Biochemist: What is the target, and where does the binder sit?

Structural biologist: It is a RidA family protein from Pseudomonadota. A 65-residue minibinder is modelled against a site made mostly of loops, with a short stretch of helix at one edge. All structures and binding effects discussed here are computed, not measured.

Biochemist: The target sequence is: MFEAVKTGLIPSKGPISGVVRKGPLVITAQIPKDPVTGEIVQGDIAVQTRRTLDNLRIAMEGCGGTLADVMMLQVYLVDGADAAAMNAVWREVFTAPFPCRATVVVKELLAPGMRIEMVATAHLGAA

The starting binder, our first parent sequence, is: GLEDYKGYYVYTLRVKNKETGDIKYMYIASSSKEAARQYFERYLKMAEKGKTKNDVLSYEEKFVK

Predicted structure:
């Protein structure tokens, strides 16, 4: 049975876990939700990417890990033109070796104004 | 903080959480003045319709140098 991990992020009221863990495996989906106000951060893609990656960092810290434990990111954008600015933020947040990534453009994301969502797979290792 | 938005047009909103009553600051920002205004107006319309977690008490717009 996996564990639903309590973190510093504001939990969803829906029938979903924010972060789950089983042994060293961590799986989470993150959105640009402000951990103080609970609102989806409104702004351009660089603002939303930074918020979402900060939320991922908080999620990993709640599991006893770091962003360095993230191995794969599946990224959903609503506009392919956003990719360059997203990558600029990515280079500020990650250093080599970079996690694997798949980036796709979808018709829409389910919260108004939301431009990015990420699914992360991480393995907690020797910290 | 606001210093993280150098080169951006930023709306700083003072908001009140509907459930807790806590007063916090949030930011809505873009490198484009028109885009920042549009994001802000979208959020205000959502707040006026009761579709946000927070009530907007006041706001200020500025360019962060």

Each design is compared with the parent sequence, meaning the best so far. What happens with valine in place of Met46, a binder helix residue that rests against target Pro112?

Structural biologist: That design is a poorer predicted binder. It cannot be placed on the target with confidence, so I can only suggest that valine is too short to reach the proline, or suits the helix less well.

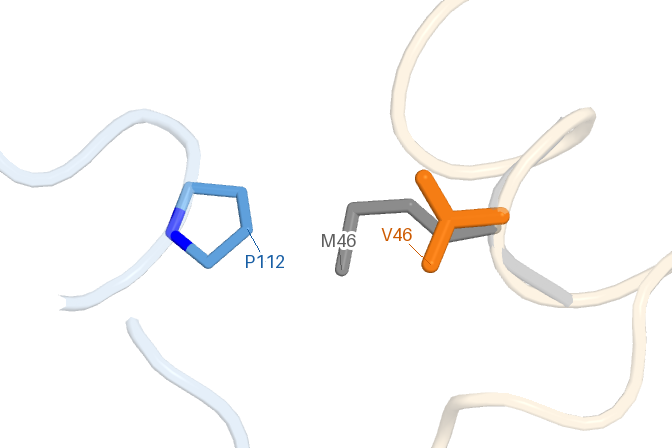
Valine (orange) in place of Met46 (gray) near target Pro112 (blue), with the variant laid onto the earlier pose. Dashes in these pictures mark polar contacts in a single prediction; the text follows the consensus of the predictions, so the two can differ.

Biochemist: And arginine in place of Lys53? This loop lysine touches target Gly38 and makes a backbone hydrogen bond to Glu39.

Structural biologist: The swap is expected to help, and it enters the parent sequence. Arginine keeps those contacts, packs against target Lys13 and hydrogen-bonds to the backbone of Pro11 and Gly38. Elsewhere, binder Arg42 gains a hydrogen bond to target Gln42. The broader contact probably outweighs the nearby positive charges of target Lys13 and Lys33.

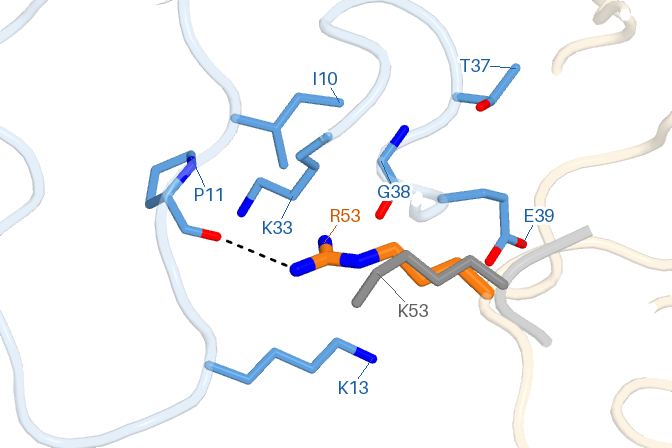
Arginine in place of Lys53, with target Pro11, Lys13, Lys33, Gly38 and Glu39.

Biochemist: Tyr8, on the binder's first strand, lies against target Val47. What about glutamate in its place?

Structural biologist: That is predicted to destabilize the complex greatly. The binder adopts a different pose, with the glutamate forming a salt bridge to target Lys6 but also approaching the like-charged Glu3. A carboxylate is presumably a poor partner for the hydrophobic valine.

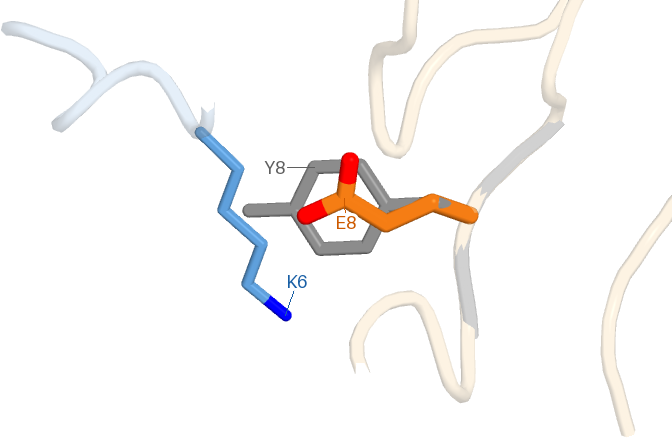
Glutamate in place of Tyr8 near target Lys6, with the old binder laid onto the new pose.

Biochemist: What of glutamate in place of Ala29, on the second strand? The alanine's backbone hydrogen-bonds to the backbone of target Gln42 and Asp44.

Structural biologist: It makes a far poorer predicted binder, with no reliable pose. Where two backbones meet so closely, there may be little room for a long, charged side chain.

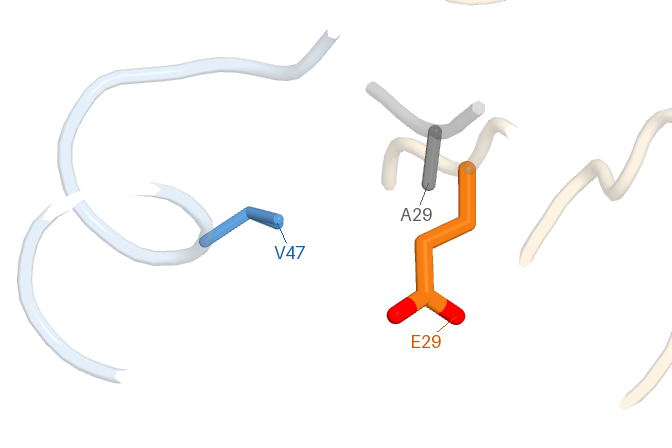
Glutamate in place of Ala29, with target Val47.

Biochemist: On the same strand, Lys24 leans on target Val36. How does alanine in its place fare?

Structural biologist: This design is a better predicted binder and becomes the parent sequence. Alanine only grazes target Val36 and Thr37, so added packing doesn't explain it. Perhaps a flexible, charged lysine costs more to hold there than its contact repays.

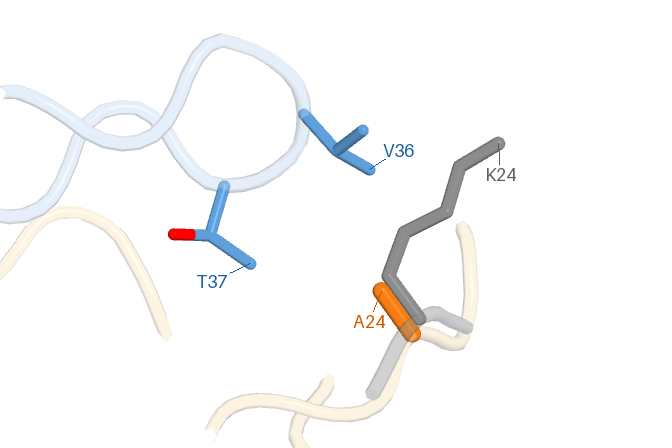
Alanine in place of Lys24, with target Val36 and Thr37.

Biochemist: And glutamate in place of Ile28, the strand residue packed against target Gln42?

Structural biologist: That is expected to hurt badly, and no trustworthy pose emerges. The swap likely trades useful nonpolar packing for a negative charge beside an already acidic loop.

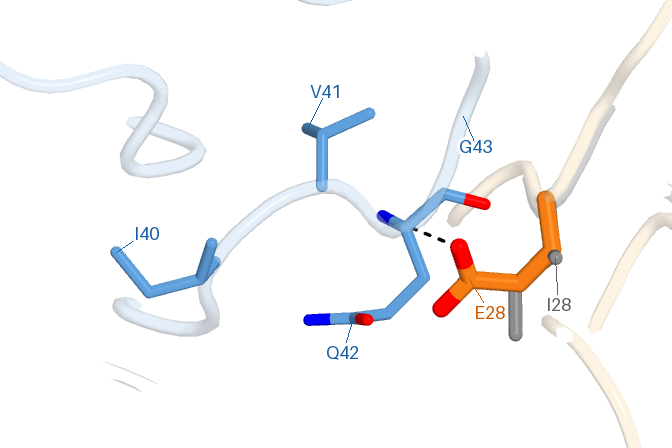
Glutamate in place of Ile28, with target Ile40, Val41, Gln42 and Gly43.

Biochemist: Its neighbor Tyr27 only brushes target Gln42. Does histidine in its place matter?

Structural biologist: Predicted binding is about the same, so the parent sequence stands. Histidine makes only glancing contact with target Val41 and Gln42, suggesting that neither ring contributes much.

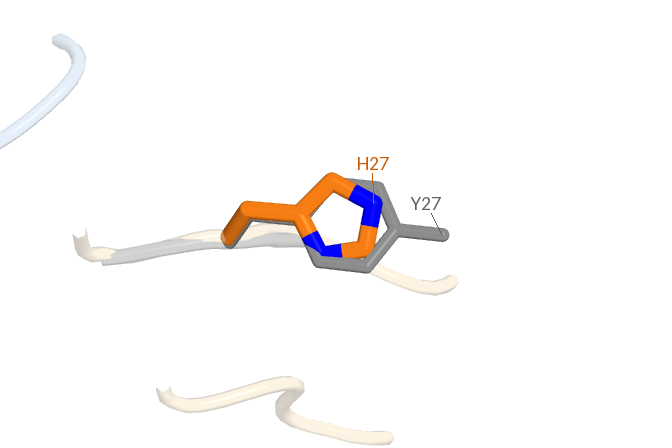
Histidine in place of Tyr27, with no target residue close enough to draw.

Biochemist: What about alanine in place of Glu19, a loop residue with a salt bridge to target Lys13?

Structural biologist: The swap is expected to be neutral and isn't kept. Alanine has no steady target contact, while binder Met26 gains packing against target Thr37. The salt bridge may be worth little, as is common for pairs exposed to water, or the new packing may offset its loss.

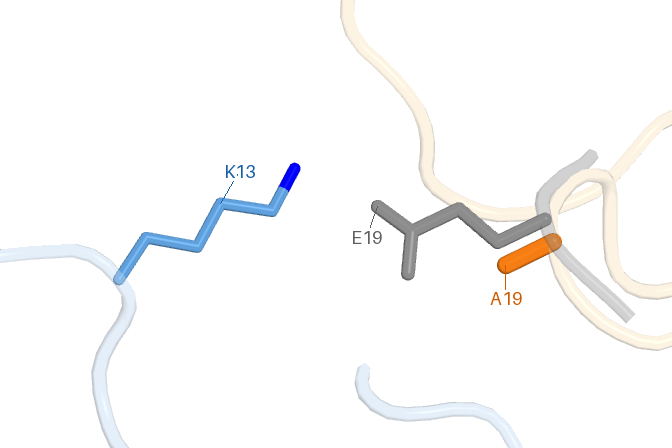
Alanine in place of Glu19, with target Lys13.

Biochemist: Back to the backbone pairing with target Gln42 and Asp44. What does glycine in place of Ala29 do?

Structural biologist: It is predicted to destabilize the complex. Glycine merely skims target Gln42, Gly43, Asp44 and Val47, and binder Ser31 loses its hydrogen bond to target Asp44. Glycine's flexibility probably loosens the strand, whereas alanine is both small enough to fit and stiff enough to hold the pairing.

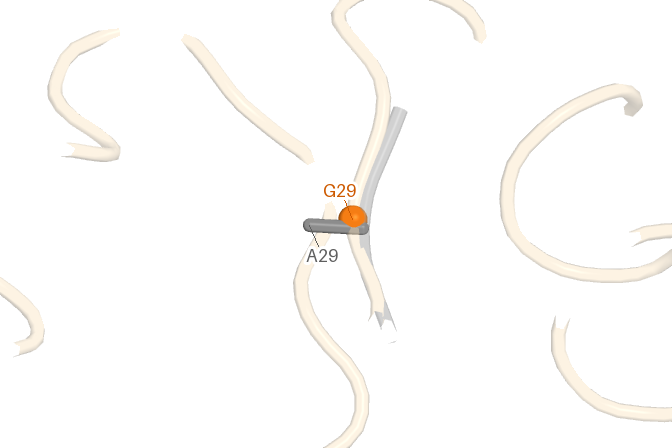
Glycine in place of Ala29, with no target residue near enough to show.

Biochemist: Binder Arg53 packs against target Lys13 and Gly38 and hydrogen-bonds to Pro11, Gly38 and Glu39. What about tyrosine in its place?

Structural biologist: That gives a comparable predicted binder, and arginine stays. Tyrosine lacks the hydrogen bonds to target Pro11 and Gly38, but keeps the backbone bond to Glu39 and packs against Lys13, Gly38 and Glu39. Both side chains reach Lys13, unlike the original lysine, so broad packing may matter more than charge.

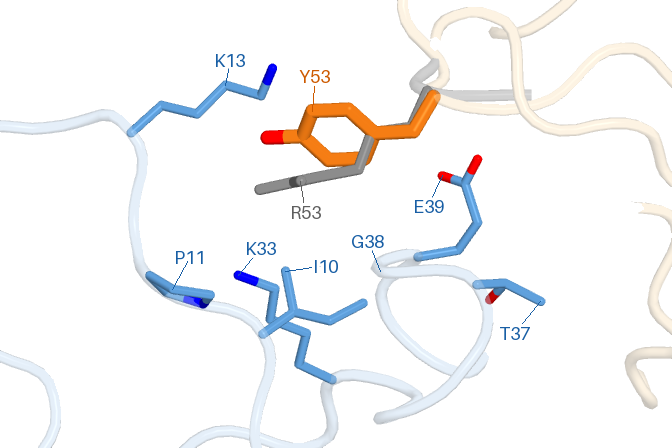
Tyrosine in place of Arg53, with target Pro11, Lys13, Gly38 and Glu39.

Biochemist: And tyrosine in place of Ser30, which hydrogen-bonds from the second strand to target Asp44?

Structural biologist: It is expected to hurt. The ring lies along target Gln42, Gly43 and Asp44 and hydrogen-bonds to the Gly43 backbone. However, binder Tyr39 loses its packing against target Gly43 and its hydrogen bond to Asp44. The newcomer seems to gain contacts by displacing more useful ones.

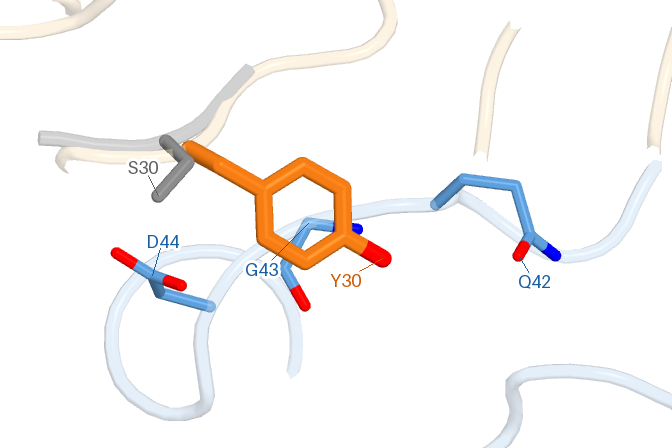
Tyrosine in place of Ser30, with target Gln42, Gly43 and Asp44.

Biochemist: What about asparagine in place of Tyr27, with its faint contact to target Gln42?

Structural biologist: No real change is predicted, and tyrosine remains. Asparagine hardly reaches target Val41 and Gln42, while binder Met26 picks up contact with target Thr37. This position apparently doesn't need a ring.

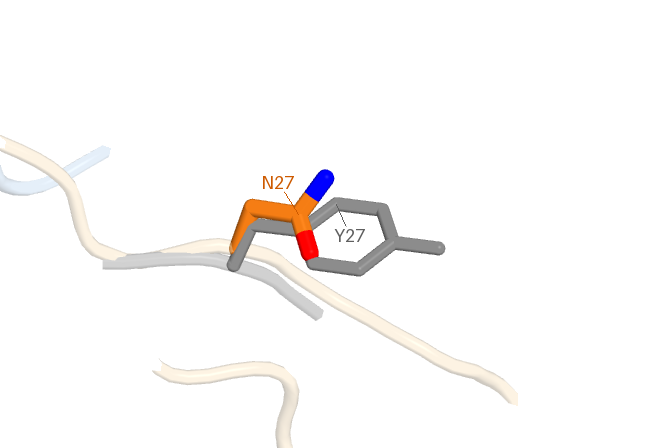
Asparagine in place of Tyr27, with no target residue within drawing range.

Biochemist: In the current parent sequence, Tyr8 touches target Asp44 as well as Val47. How about histidine in its place?

Structural biologist: The design is a poorer predicted binder. Histidine scarcely meets either residue, so its smaller, more polar ring probably covers this patch less well.

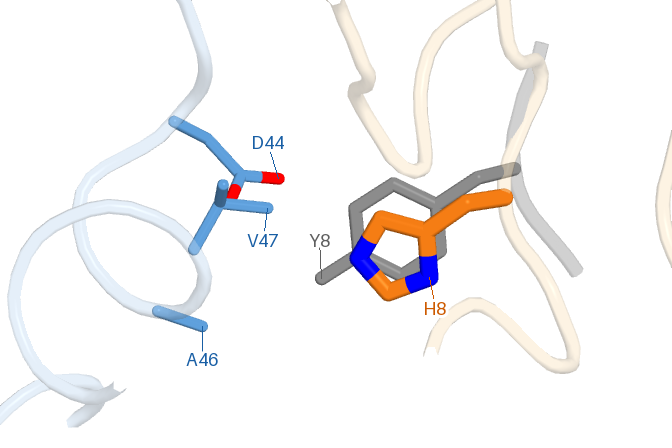
Histidine in place of Tyr8, with target Asp44, Ala46 and Val47.

Biochemist: Met26, on the binder's second strand, sits against target Glu39. What does arginine in its place do?

Structural biologist: A large destabilization is predicted. Opposite charges might look attractive, but there is no dependable pose in which to inspect them. Possibly this spot needs methionine's nonpolar packing and cannot accommodate a bulky charged group.

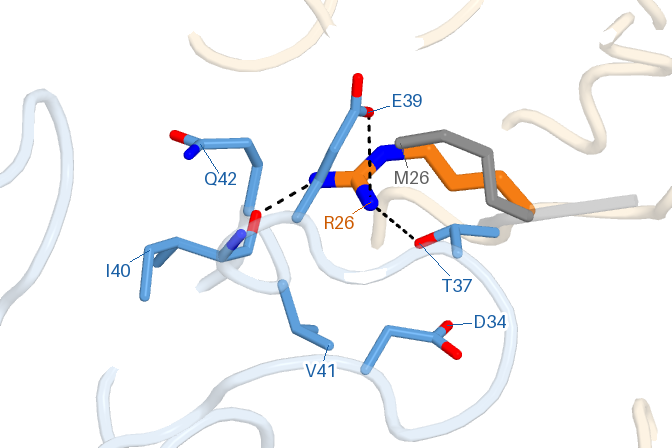
Arginine in place of Met26, with target Asp34, Thr37 and Glu39 through Gln42.

Biochemist: And methionine in place of Tyr43, a helix residue that both packs against target Glu39 and hydrogen-bonds to it?

Structural biologist: This swap is predicted to stabilize the complex and joins the parent sequence. Methionine keeps the packing without the hydrogen bond. Binder Met26, Arg42 and Thr52 gain packing against target Thr37, Pro112 and Glu39, respectively, though binder Ala29 loses its backbone bond to target Gln42. A slimmer, more flexible side chain may let the surrounding surfaces settle together.

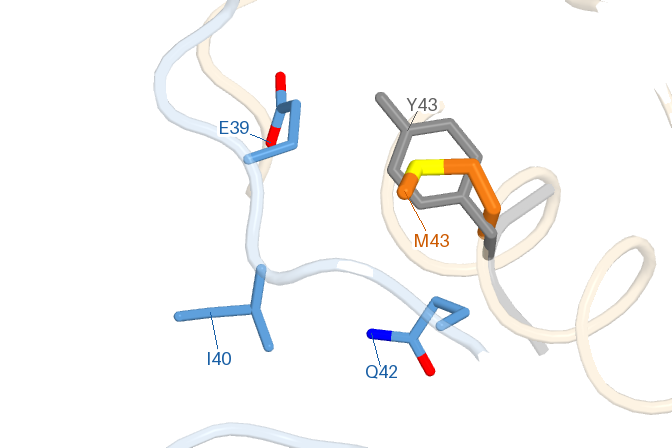
Methionine in place of Tyr43, with target Glu39, Ile40 and Gln42.

Biochemist: What about phenylalanine in place of Tyr8, which now rests on target Val47?

Structural biologist: Predicted binding is essentially unchanged, so tyrosine stays. Phenylalanine covers the valine too. Taken with glutamate and histidine, this suggests that the large hydrophobic ring matters and the hydroxyl is dispensable.

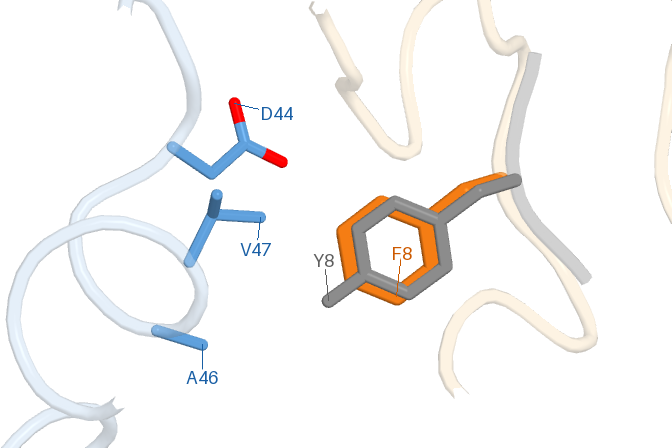
Phenylalanine in place of Tyr8, with target Asp44, Ala46 and Val47.

Biochemist: And aspartate in place of Ser30, the hydrogen-bond partner of target Asp44?

Structural biologist: That is a much poorer predicted binder. The two aspartates sit close together, and binder Ser31 and Tyr39 both lose their hydrogen bonds to target Asp44. Repulsion likely disrupts the whole cluster.

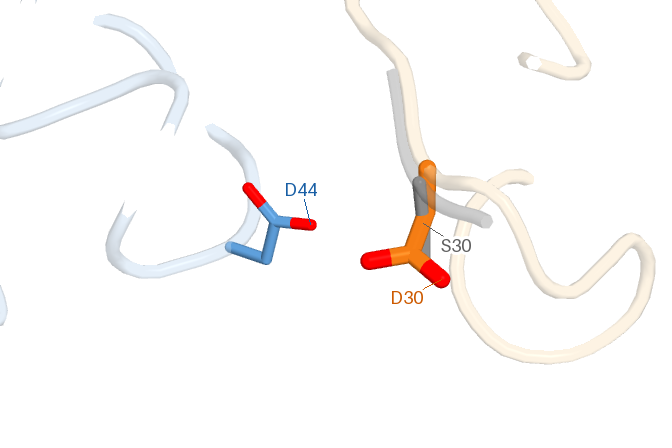
Aspartate in place of Ser30, with target Asp44.

Biochemist: Asn54, on the binder's third strand, hydrogen-bonds to the backbone of target Thr37 and holds Glu39 through both backbone and side chain. What about tyrosine in its place?

Structural biologist: It is expected to hurt severely, and the binder's placement becomes uncertain. A large ring probably cannot reproduce the compact amide's hydrogen bonds in the space available.

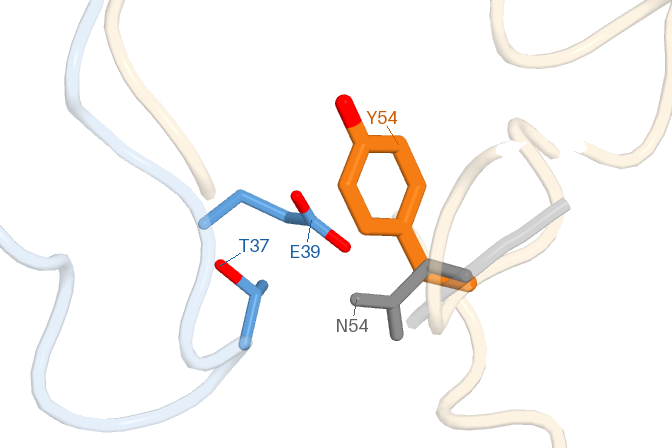
Tyrosine in place of Asn54, with target Thr37 and Glu39.

Biochemist: How about aspartate in place of Arg42? This helix arginine hydrogen-bonds to target Gln42 and lies against Pro112 and Gly113.

Structural biologist: The predicted effect is neutral, and the swap isn't carried forward. Aspartate makes no lasting target contact, and binder Tyr39 loses its packing against target Gln42. The contacts don't explain why these losses are tolerated.

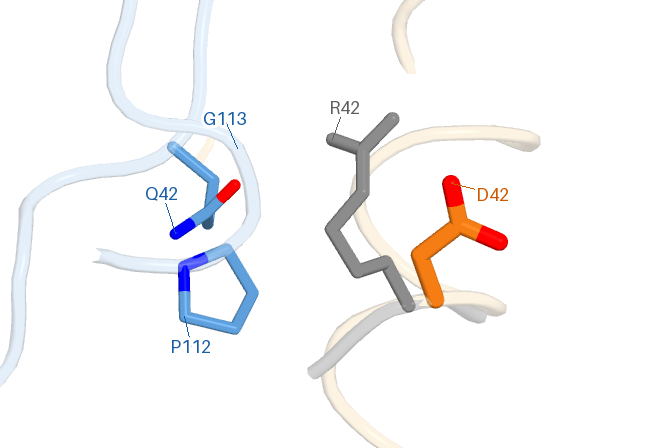
Aspartate in place of Arg42, with target Gln42, Pro112 and Gly113.

Biochemist: Which design comes out best overall?

Structural biologist: The one with arginine in place of Lys53, alanine in place of Lys24 and methionine in place of Tyr43. It is a far better predicted binder than the start, and its interface is modelled with confidence.

Its sequence is: GLEDYKGYYVYTLRVKNKETGDIAYMYIASSSKEAARQYFERMLKMAEKGKTRNDVLSYEEKFVK

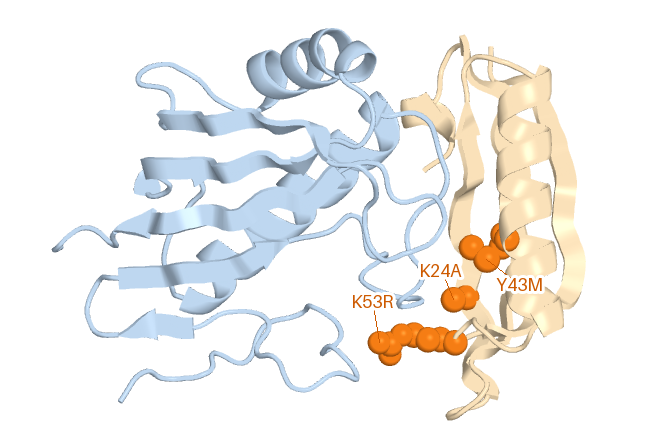
The whole final complex, with the target pale blue, the binder pale orange and the side chains that differ from the start as orange spheres.

Biochemist: So what does this target want from a binder?

Structural biologist: The predictions favor hydrogen bonds around two acidic target residues, Glu39 and Asp44, supported by nonpolar packing. Around Glu39, they favor the binder's compact Asn54, methionines at 26 and 43, and a broad side chain such as arginine or tyrosine at 53. Around Asp44, they favor alanine at binder position 29 and a small, neutral hydrogen-bond donor at 30, leaving room for Ser31 and Tyr39.

For the remaining binder positions, they favor tyrosine or phenylalanine at 8, isoleucine at 28, methionine at 46 and alanine over lysine at 24. Positions 19, 27 and 42 tolerate the swaps tried, so not every visible contact needs protecting. The things to avoid are acidic side chains at 8 and 28 through 30, arginine at 26, bulky rings at 30 and 54, and trimming to histidine at 8, glycine at 29 or valine at 46.